The target is the probable transcription termination protein NusA, or possibly one domain of it: MKIRLDTEALKKINLFQTITGSDILDMIDTDDQIFFVVTEGDYGLAVGKDGVKIKKAEKIFKKRIKIIEASKDLETFIKNMIPEVKEIIVKDKKIRIKIDIKDRPRVIGKSGKNIKVMKQLLERMFEINDIKIL

The starting binder is a nanobody, numbered sequentially like the target: EVQLVESGGGLVQAGGFLRLSCELRGSTISGYTTAWFRQAPGKEREFVAGMRSVRIYSEFVKGRFTISRDNAKSTVYLQMSSLKPEDTAIYFCARADRGTRYLSPSDYDYWGRGTQVTVSS

This is the structural model for those sequences.
Amino acid sequence: MKIRLDTEALKKINLFQTITGSDILDMIDTDDQIFFVVTEGDYGLAVGKDGVKIKKAEKIFKKRIKIIEASKDLETFIKNMIPEVKEIIVKDKKIRIKIDIKDRPRVIGKSGKNIKVMKQLLERMFEINDIKIL
Amino acid sequence: EVQLVESGGGLVQAGGFLRLSCELRGSTISGYTTAWFRQAPGKEREFVAGMRSVRIYSEFVKGRFTISRDNAKSTVYLQMSSLKPEDTAIYFCARADRGTRYLSPSDYDYWGRGTQVTVSS
Repeated sequence: MKIRLDTEALKKINLFQTITGSDILDMIDTDDQIFFVVTEGDYGLAVGKDGVKIKKAEKIFKKRIKIIEASKDLETFIKNMIPEVKEIIVKDKKIRIKIDIKDRPRVIGKSGKNIKVMKQLLERMFEINDIKIL
Repeated sequence: EVQLVESGGGLVQAGGFLRLSCELRGSTISGYTTAWFRQAPGKEREFVAGMRSVRIYSEFVKGRFTISRDNAKSTVYLQMSSLKPEDTAIYFCARADRGTRYLSPSDYDYWGRGTQVTVSS
């Protein structure tokens, strides 16, 4: 696993770590929100009691922030990203995730924005090269 | 000393049904990933199905096989239906104590000795 972060990403990671005390492994910045992947066990540090730390960070970044807890277990990481998962179908380095049809729009996101981020994280963390929501 | 004991294999005609069982001795089953792998002659061991809190299937067997478990009996099952000659293989039960990518045999810490499934035309 080789995660390469540019200078802007590193600055945002450092700032978020300073605000929260959490250890950040990766981030993806989109036009409407920032995704931070925190070290396993650091979810509570990143969010803070009653969400105080993440709300402070959101004001500073002027953008919504989503925290995803890292895990060495594929099922756990998928559930951390997609709590709605019902079933996972695998072929080589490709996965298909089954969810209730009512949840598909929220999980996929407008114009596929959310699924694109999830694909990037799975590629970086697990070397999964394709993901689709069924 | 965790031991995995498979049973339920045998000879069946194409289109037939089998139910494989894997008893985990010396440990509880809940909280761990348990999986079925298979190995046909001359081929690599390949992932069939697994579960911990959700069920995970290889694409080639989805729809025909169902994984399930009975926590009270510490037993994992593979219900196999619509069997094909291509399903002929030794089926192994495996357990991972730590994170797993499900597909890789190297992620699994304990293995059973396997049970032979033979599907005739």

All structures and shifts in binding described here are a computer model's predictions, not measurements.

## R52I and L103R

In the binder's CDR2, R52 forms a salt bridge with target D73 and a hydrogen bond with T76, while L103 in CDR3 rests against target V90 and D92. Are R52I and L103R together deleterious to binding? Yes, severely so in the prediction.

The model cannot place this mutant reliably. A charged arginine may suit the hydrophobic V90 poorly, or isoleucine may suit the polar surface around D73 poorly.

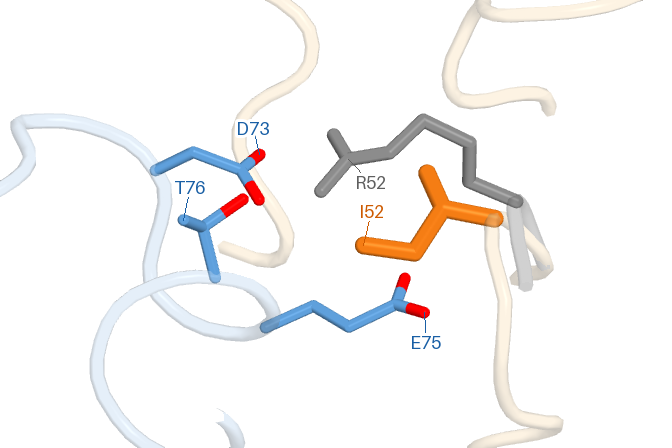
R52I is overlaid on the parent pose near target D73, E75 and T76, with the old side chain gray, the new one orange and the target blue. Only one of the repeated predictions is pictured each time, with dashes for its possible hydrogen bonds; some don't hold up in repeat predictions, and the text doesn't count them.

## Y57W and S58V

Binder Y57 lies against target E87 and pairs its backbone with I88 and V90, part of a target strand. Its neighbor S58 only grazes I89 and V90. Is binding better after Y57W and S58V, or not? It is predicted to be far worse.

No dependable pose emerges. Both replacements add bulk, which could disturb the close approach that backbone pairing requires.

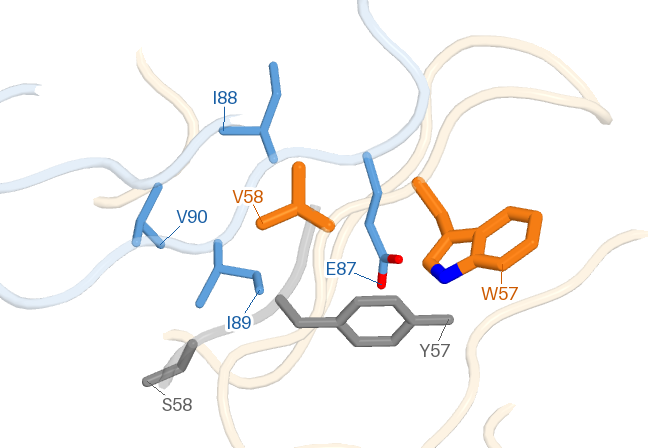
Y57W and S58V are overlaid on the parent pose beside target E87, I88, I89 and V90.

## R101Q and Y102S

In CDR3, R101 touches target F126, hydrogen-bonds to the M125 backbone and forms a salt bridge with E127. Y102 covers target L74 and E75 and hydrogen-bonds to the latter. What is the verdict on R101Q with Y102S? Detrimental, the model predicts.

The mutant's position is uncertain. Both side chains shrink, so CDR3 may cover less of the hydrophobic L74 and F126.

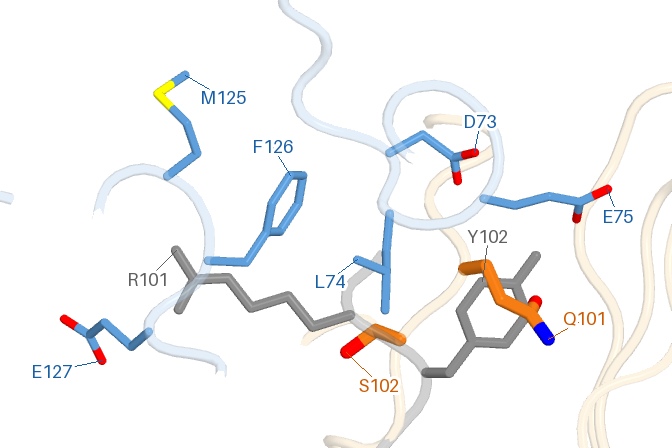
R101Q and Y102S are overlaid on the parent pose among target D73, L74, E75, M125, F126 and E127.

## E59K and G99D

Binder E59 contacts target I89 and K91, forms a salt bridge with K91 and bonds backbone to backbone with V90. G99 in CDR3 just brushes target K72 and D73. Do E59K and G99D weaken or strengthen binding? They are predicted to weaken it.

With no trustworthy pose, the reason is a guess, but each change could bring like charges together: lysine near K91, aspartate near D73.

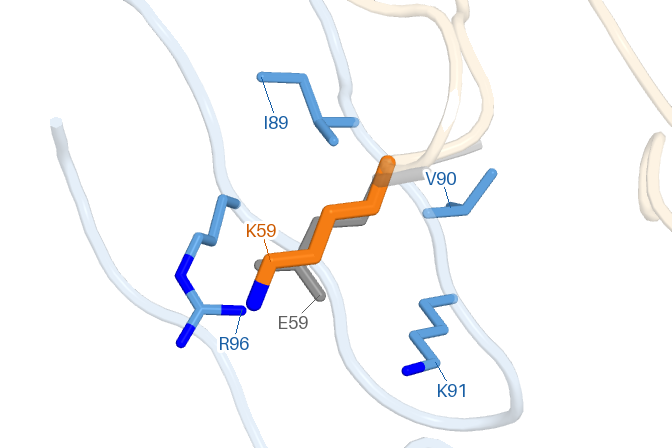
E59K is shown with target I89, V90, K91 and R96.

## I56P and Y102K

I56 in CDR2 nestles against target I88 and V90, and Y102 lies over L74 and E75. Should I56P with Y102K be avoided? Yes, predicted binding drops sharply.

The model finds no convincing arrangement. Proline lacks a backbone NH and may distort the segment that pairs with the target strand, though the lost aromatic ring could also matter.

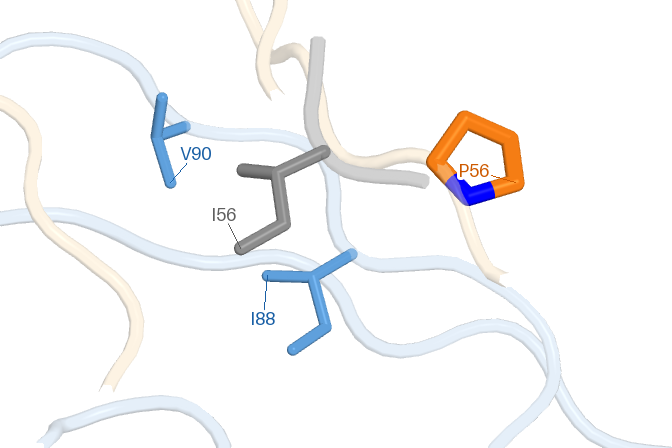
I56P is overlaid on the parent pose next to target I88 and V90.

## I56V and R101K

The binder's I56 sits on target I88 and V90, and its R101 reaches M125, F126 and E127. Are I56V and R101K deleterious? No, the pair is predicted to be advantageous, and this mutant becomes the parent sequence.

V56 keeps both hydrophobic contacts, and K101 keeps only F126. Elsewhere, binder R52 gains a backbone hydrogen bond to target E75. The contacts do not clearly explain the gain, but the salt bridge to E127 appears dispensable.

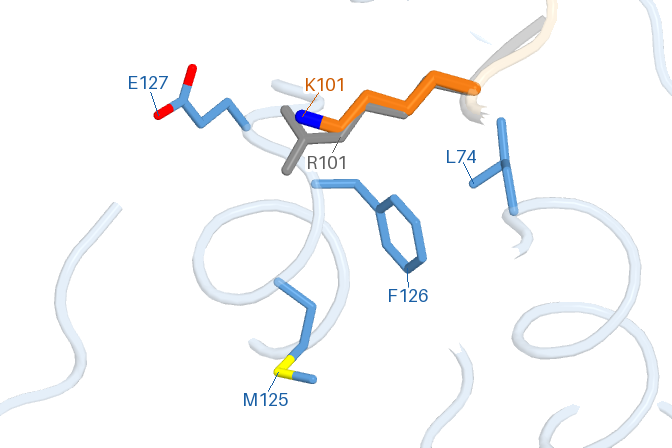
R101K is shown with target L74, M125, F126 and E127.

## R55N and G99V

In the new parent sequence, R55 in CDR2 forms a salt bridge with target E87 and backbone hydrogen bonding with I88. G99 lies just within reach of K72 and D73. Is binding better after R55N and G99V, or not? Not better; the prediction is much worse.

The pose is unresolved. Asparagine gives up the positive charge facing E87, and a branched valine might also strain CDR3.

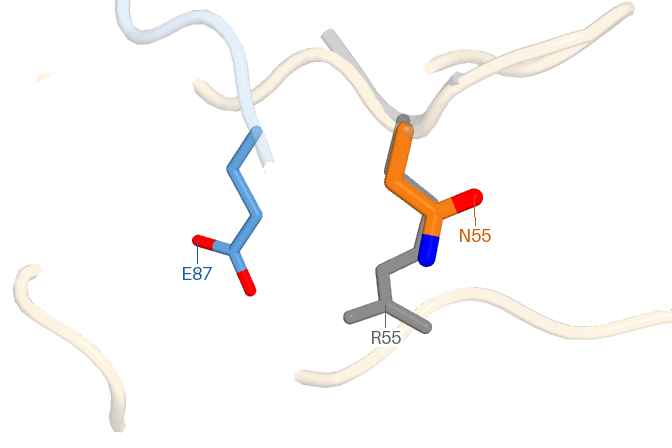
R55N is shown beside target E87.

## S53R and G99L

S53 in CDR2 hydrogen-bonds to target E75 through both backbone and side chain, while G99 skims K72 and D73. What is the verdict on S53R with G99L? Detrimental to predicted binding.

R53 keeps only the backbone bond, and L99 presses on D73. Three other contacts vanish: binder Y57 with target I89, L103 with D92, and the backbone bond from T100 to L74. The larger side chains may nudge the binder out of place.

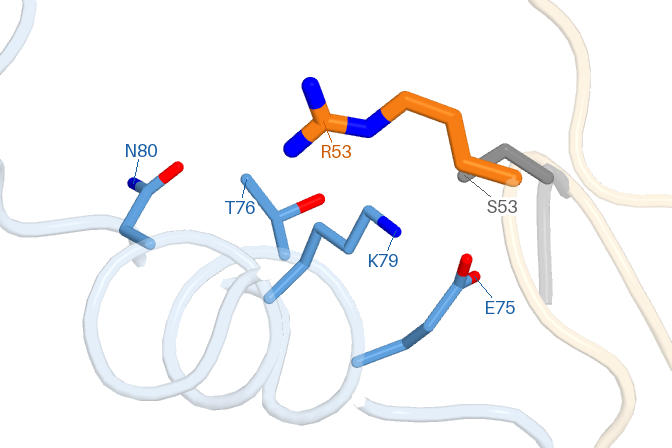
S53R is shown with target E75, T76, K79 and N80.

## R55S and S58G

Binder R55 pairs with target E87 by charge and with I88 by backbone, whereas S58 hardly meets I89 and V90. Do R55S and S58G weaken or strengthen binding? They weaken it greatly, according to the model.

No reliable pose results. This is the second heavy loss involving R55, which suggests that its long, positive side chain helps near E87, although neither mutant isolates it.

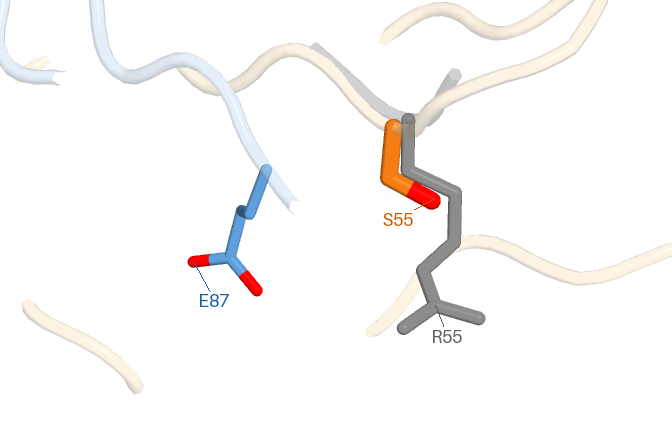
R55S is shown beside target E87.

## Y57N and E59S

Binder Y57 now contacts target E87 and I89, and E59 contacts I89 and K91. Both also bond to the strand's backbone. Should Y57N with E59S be avoided? Yes, computed binding falls steeply.

The model cannot settle on a placement. Short polar residues can still make backbone bonds in principle, so the loss hints that side-chain cover over this strand matters too.

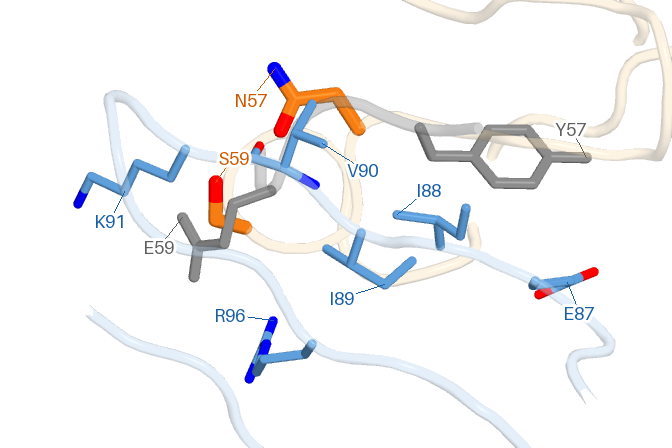
Y57N and E59S are overlaid on the parent pose along target E87 through K91, with R96 also drawn.

## V56I and T100V

Binder V56 touches target I88 and V90, and T100 in CDR3 bonds backbone to backbone with L74. Are V56I, a reversion, and T100V deleterious? No, they are advantageous in the prediction, and both enter the parent sequence.

I56 contacts I88, while V100 keeps the L74 bond and adds a backbone bond to D73. Binder Y102 loses its hold on E75, and L103 its contact with D92. Valine has threonine's shape without the hydroxyl and may seat the loop better, but the two changes share the credit.

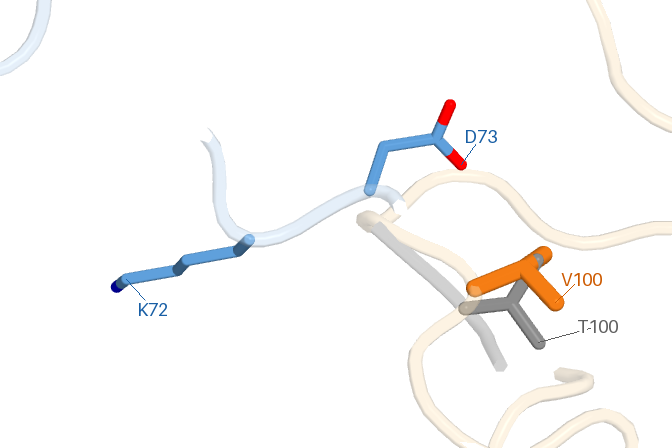
T100V is shown with target K72 and D73.

## I56T and G99L

The restored I56 leans on target I88, and G99 still makes only slight contact with K72 and D73. Is binding better after I56T and G99L, or not? It is expected to be far worse.

T56 touches I88 and V90, and L99 touches K72 and D73, while binder E59 loses I89. These contacts hardly explain so large a drop. A hydroxyl may be costly against the hydrophobic pair, and leucine at 99 has now appeared in two losing mutants.

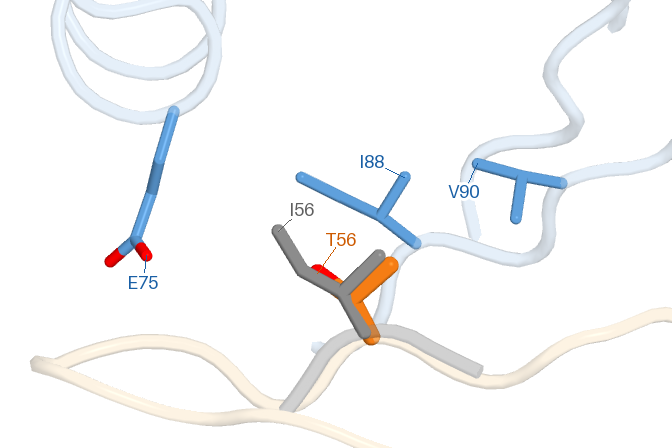
I56T is shown with target E75, I88 and V90.

## R52K and G99P

Binder R52 holds target D73 by a salt bridge and T76 by a hydrogen bond, with G99 at the fringe of K72 and D73. What is the verdict on R52K with G99P? Beneficial, the model predicts, so both are carried into the parent sequence.

K52 gives up those bonds and only grazes E75 and T76, while P99 fits against K72 and D73. Leucine reached the same residues in a losing mutant, so contact alone is an unlikely explanation. Proline may stiffen CDR3 in a useful shape, though R52K could contribute.

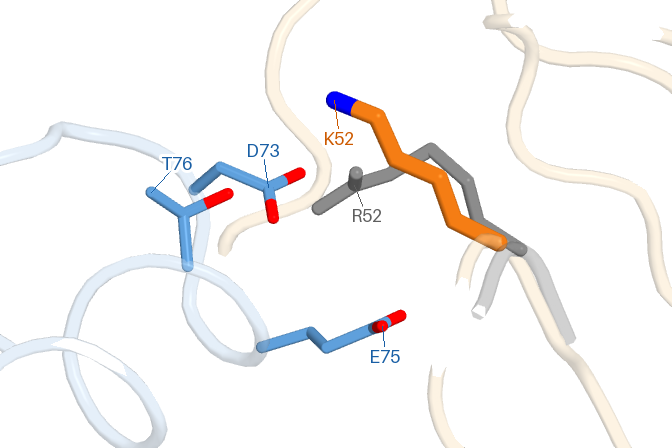
R52K is shown with target D73, E75 and T76.

## I56K and L103V

In this parent sequence, I56 contacts target I88 and V90, and L103 also contacts V90. Do I56K and L103V weaken or strengthen binding? They are predicted to weaken it greatly.

Both new residues keep those partners. Binder Y102 gains contacts with target V90 and K93, including a hydrogen bond to the K93 backbone, while S53 loses its side-chain bond to E75. A charge against I88 and V90 is a plausible cost, and the shorter valine may fill less space.

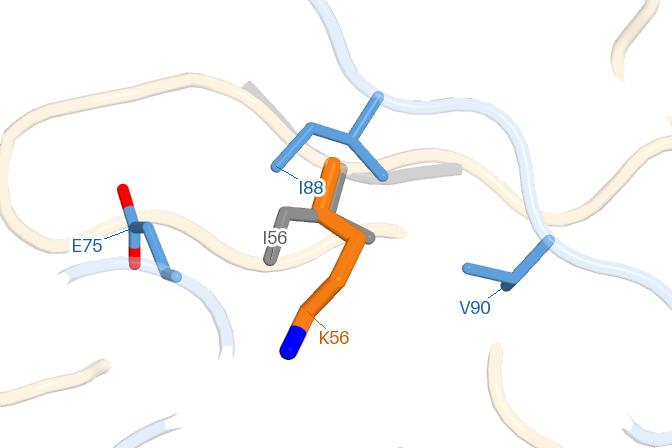
I56K is shown with target E75, I88 and V90.

## S58G and K101R

Binder S58 remains in marginal contact with target I89 and V90, and K101 lies against F126. Should S58G with K101R be avoided? Not necessarily; predicted binding is about the same, and the parent sequence stays.

G58 remains peripheral, and R101 keeps F126 while regaining the hydrogen bond to the M125 backbone. Unless the effects cancel, both changes are tolerated, which points toward R55S as the cause of the earlier loss with S58G.

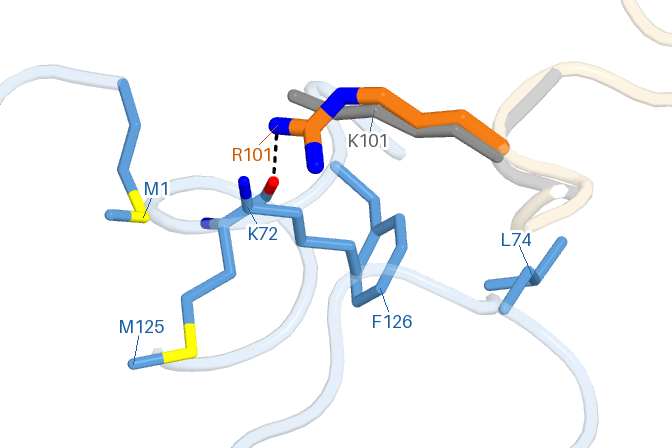
K101R is shown with target M1, K72, L74, M125 and F126.

## What the target asks of a binder

The best design carries R52K, G99P, T100V and R101K. It has a confidently modelled interface and is predicted to bind far better than the start: EVQLVESGGGLVQAGGFLRLSCELRGSTISGYTTAWFRQAPGKEREFVAGMKSVRIYSEFVKGRFTISRDNAKSTVYLQMSSLKPEDTAIYFCARADRPVKYLSPSDYDYWGRGTQVTVSS

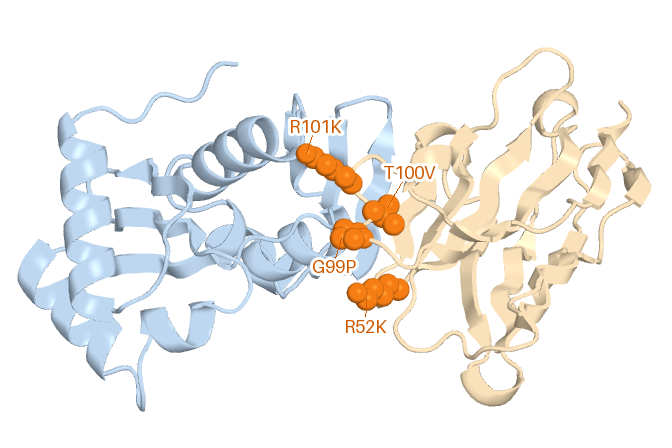
The final complex is shown with the target pale blue, the binder pale orange and the side chains that differ from the start as orange spheres.

The predictions favor a binder that pairs with the target's E87 to K91 strand through the backbones of R55, Y57 and E59. They favor keeping those side chains, with isoleucine or valine at binder position 56 against I88 and V90. Binder F47 in the framework and L103 complete the hydrophobic cover over V90.

At the neighboring helix and loop, they favor a small hydrogen-bonding S53 and the backbone of V54 at target E75, with binder P99 and V100 along K72 to L74. Lysine or arginine at binder position 101 suits F126, and salt bridges to D73 and E127 appear optional.

The predictions argue against proline, threonine or lysine at binder position 56, against shrinking R55, and against aspartate, valine or leucine at 99. Replacements for Y57, E59, Y102 and L103 also appear only in losing mutants. Because every change comes paired with another, these preferences remain inferences.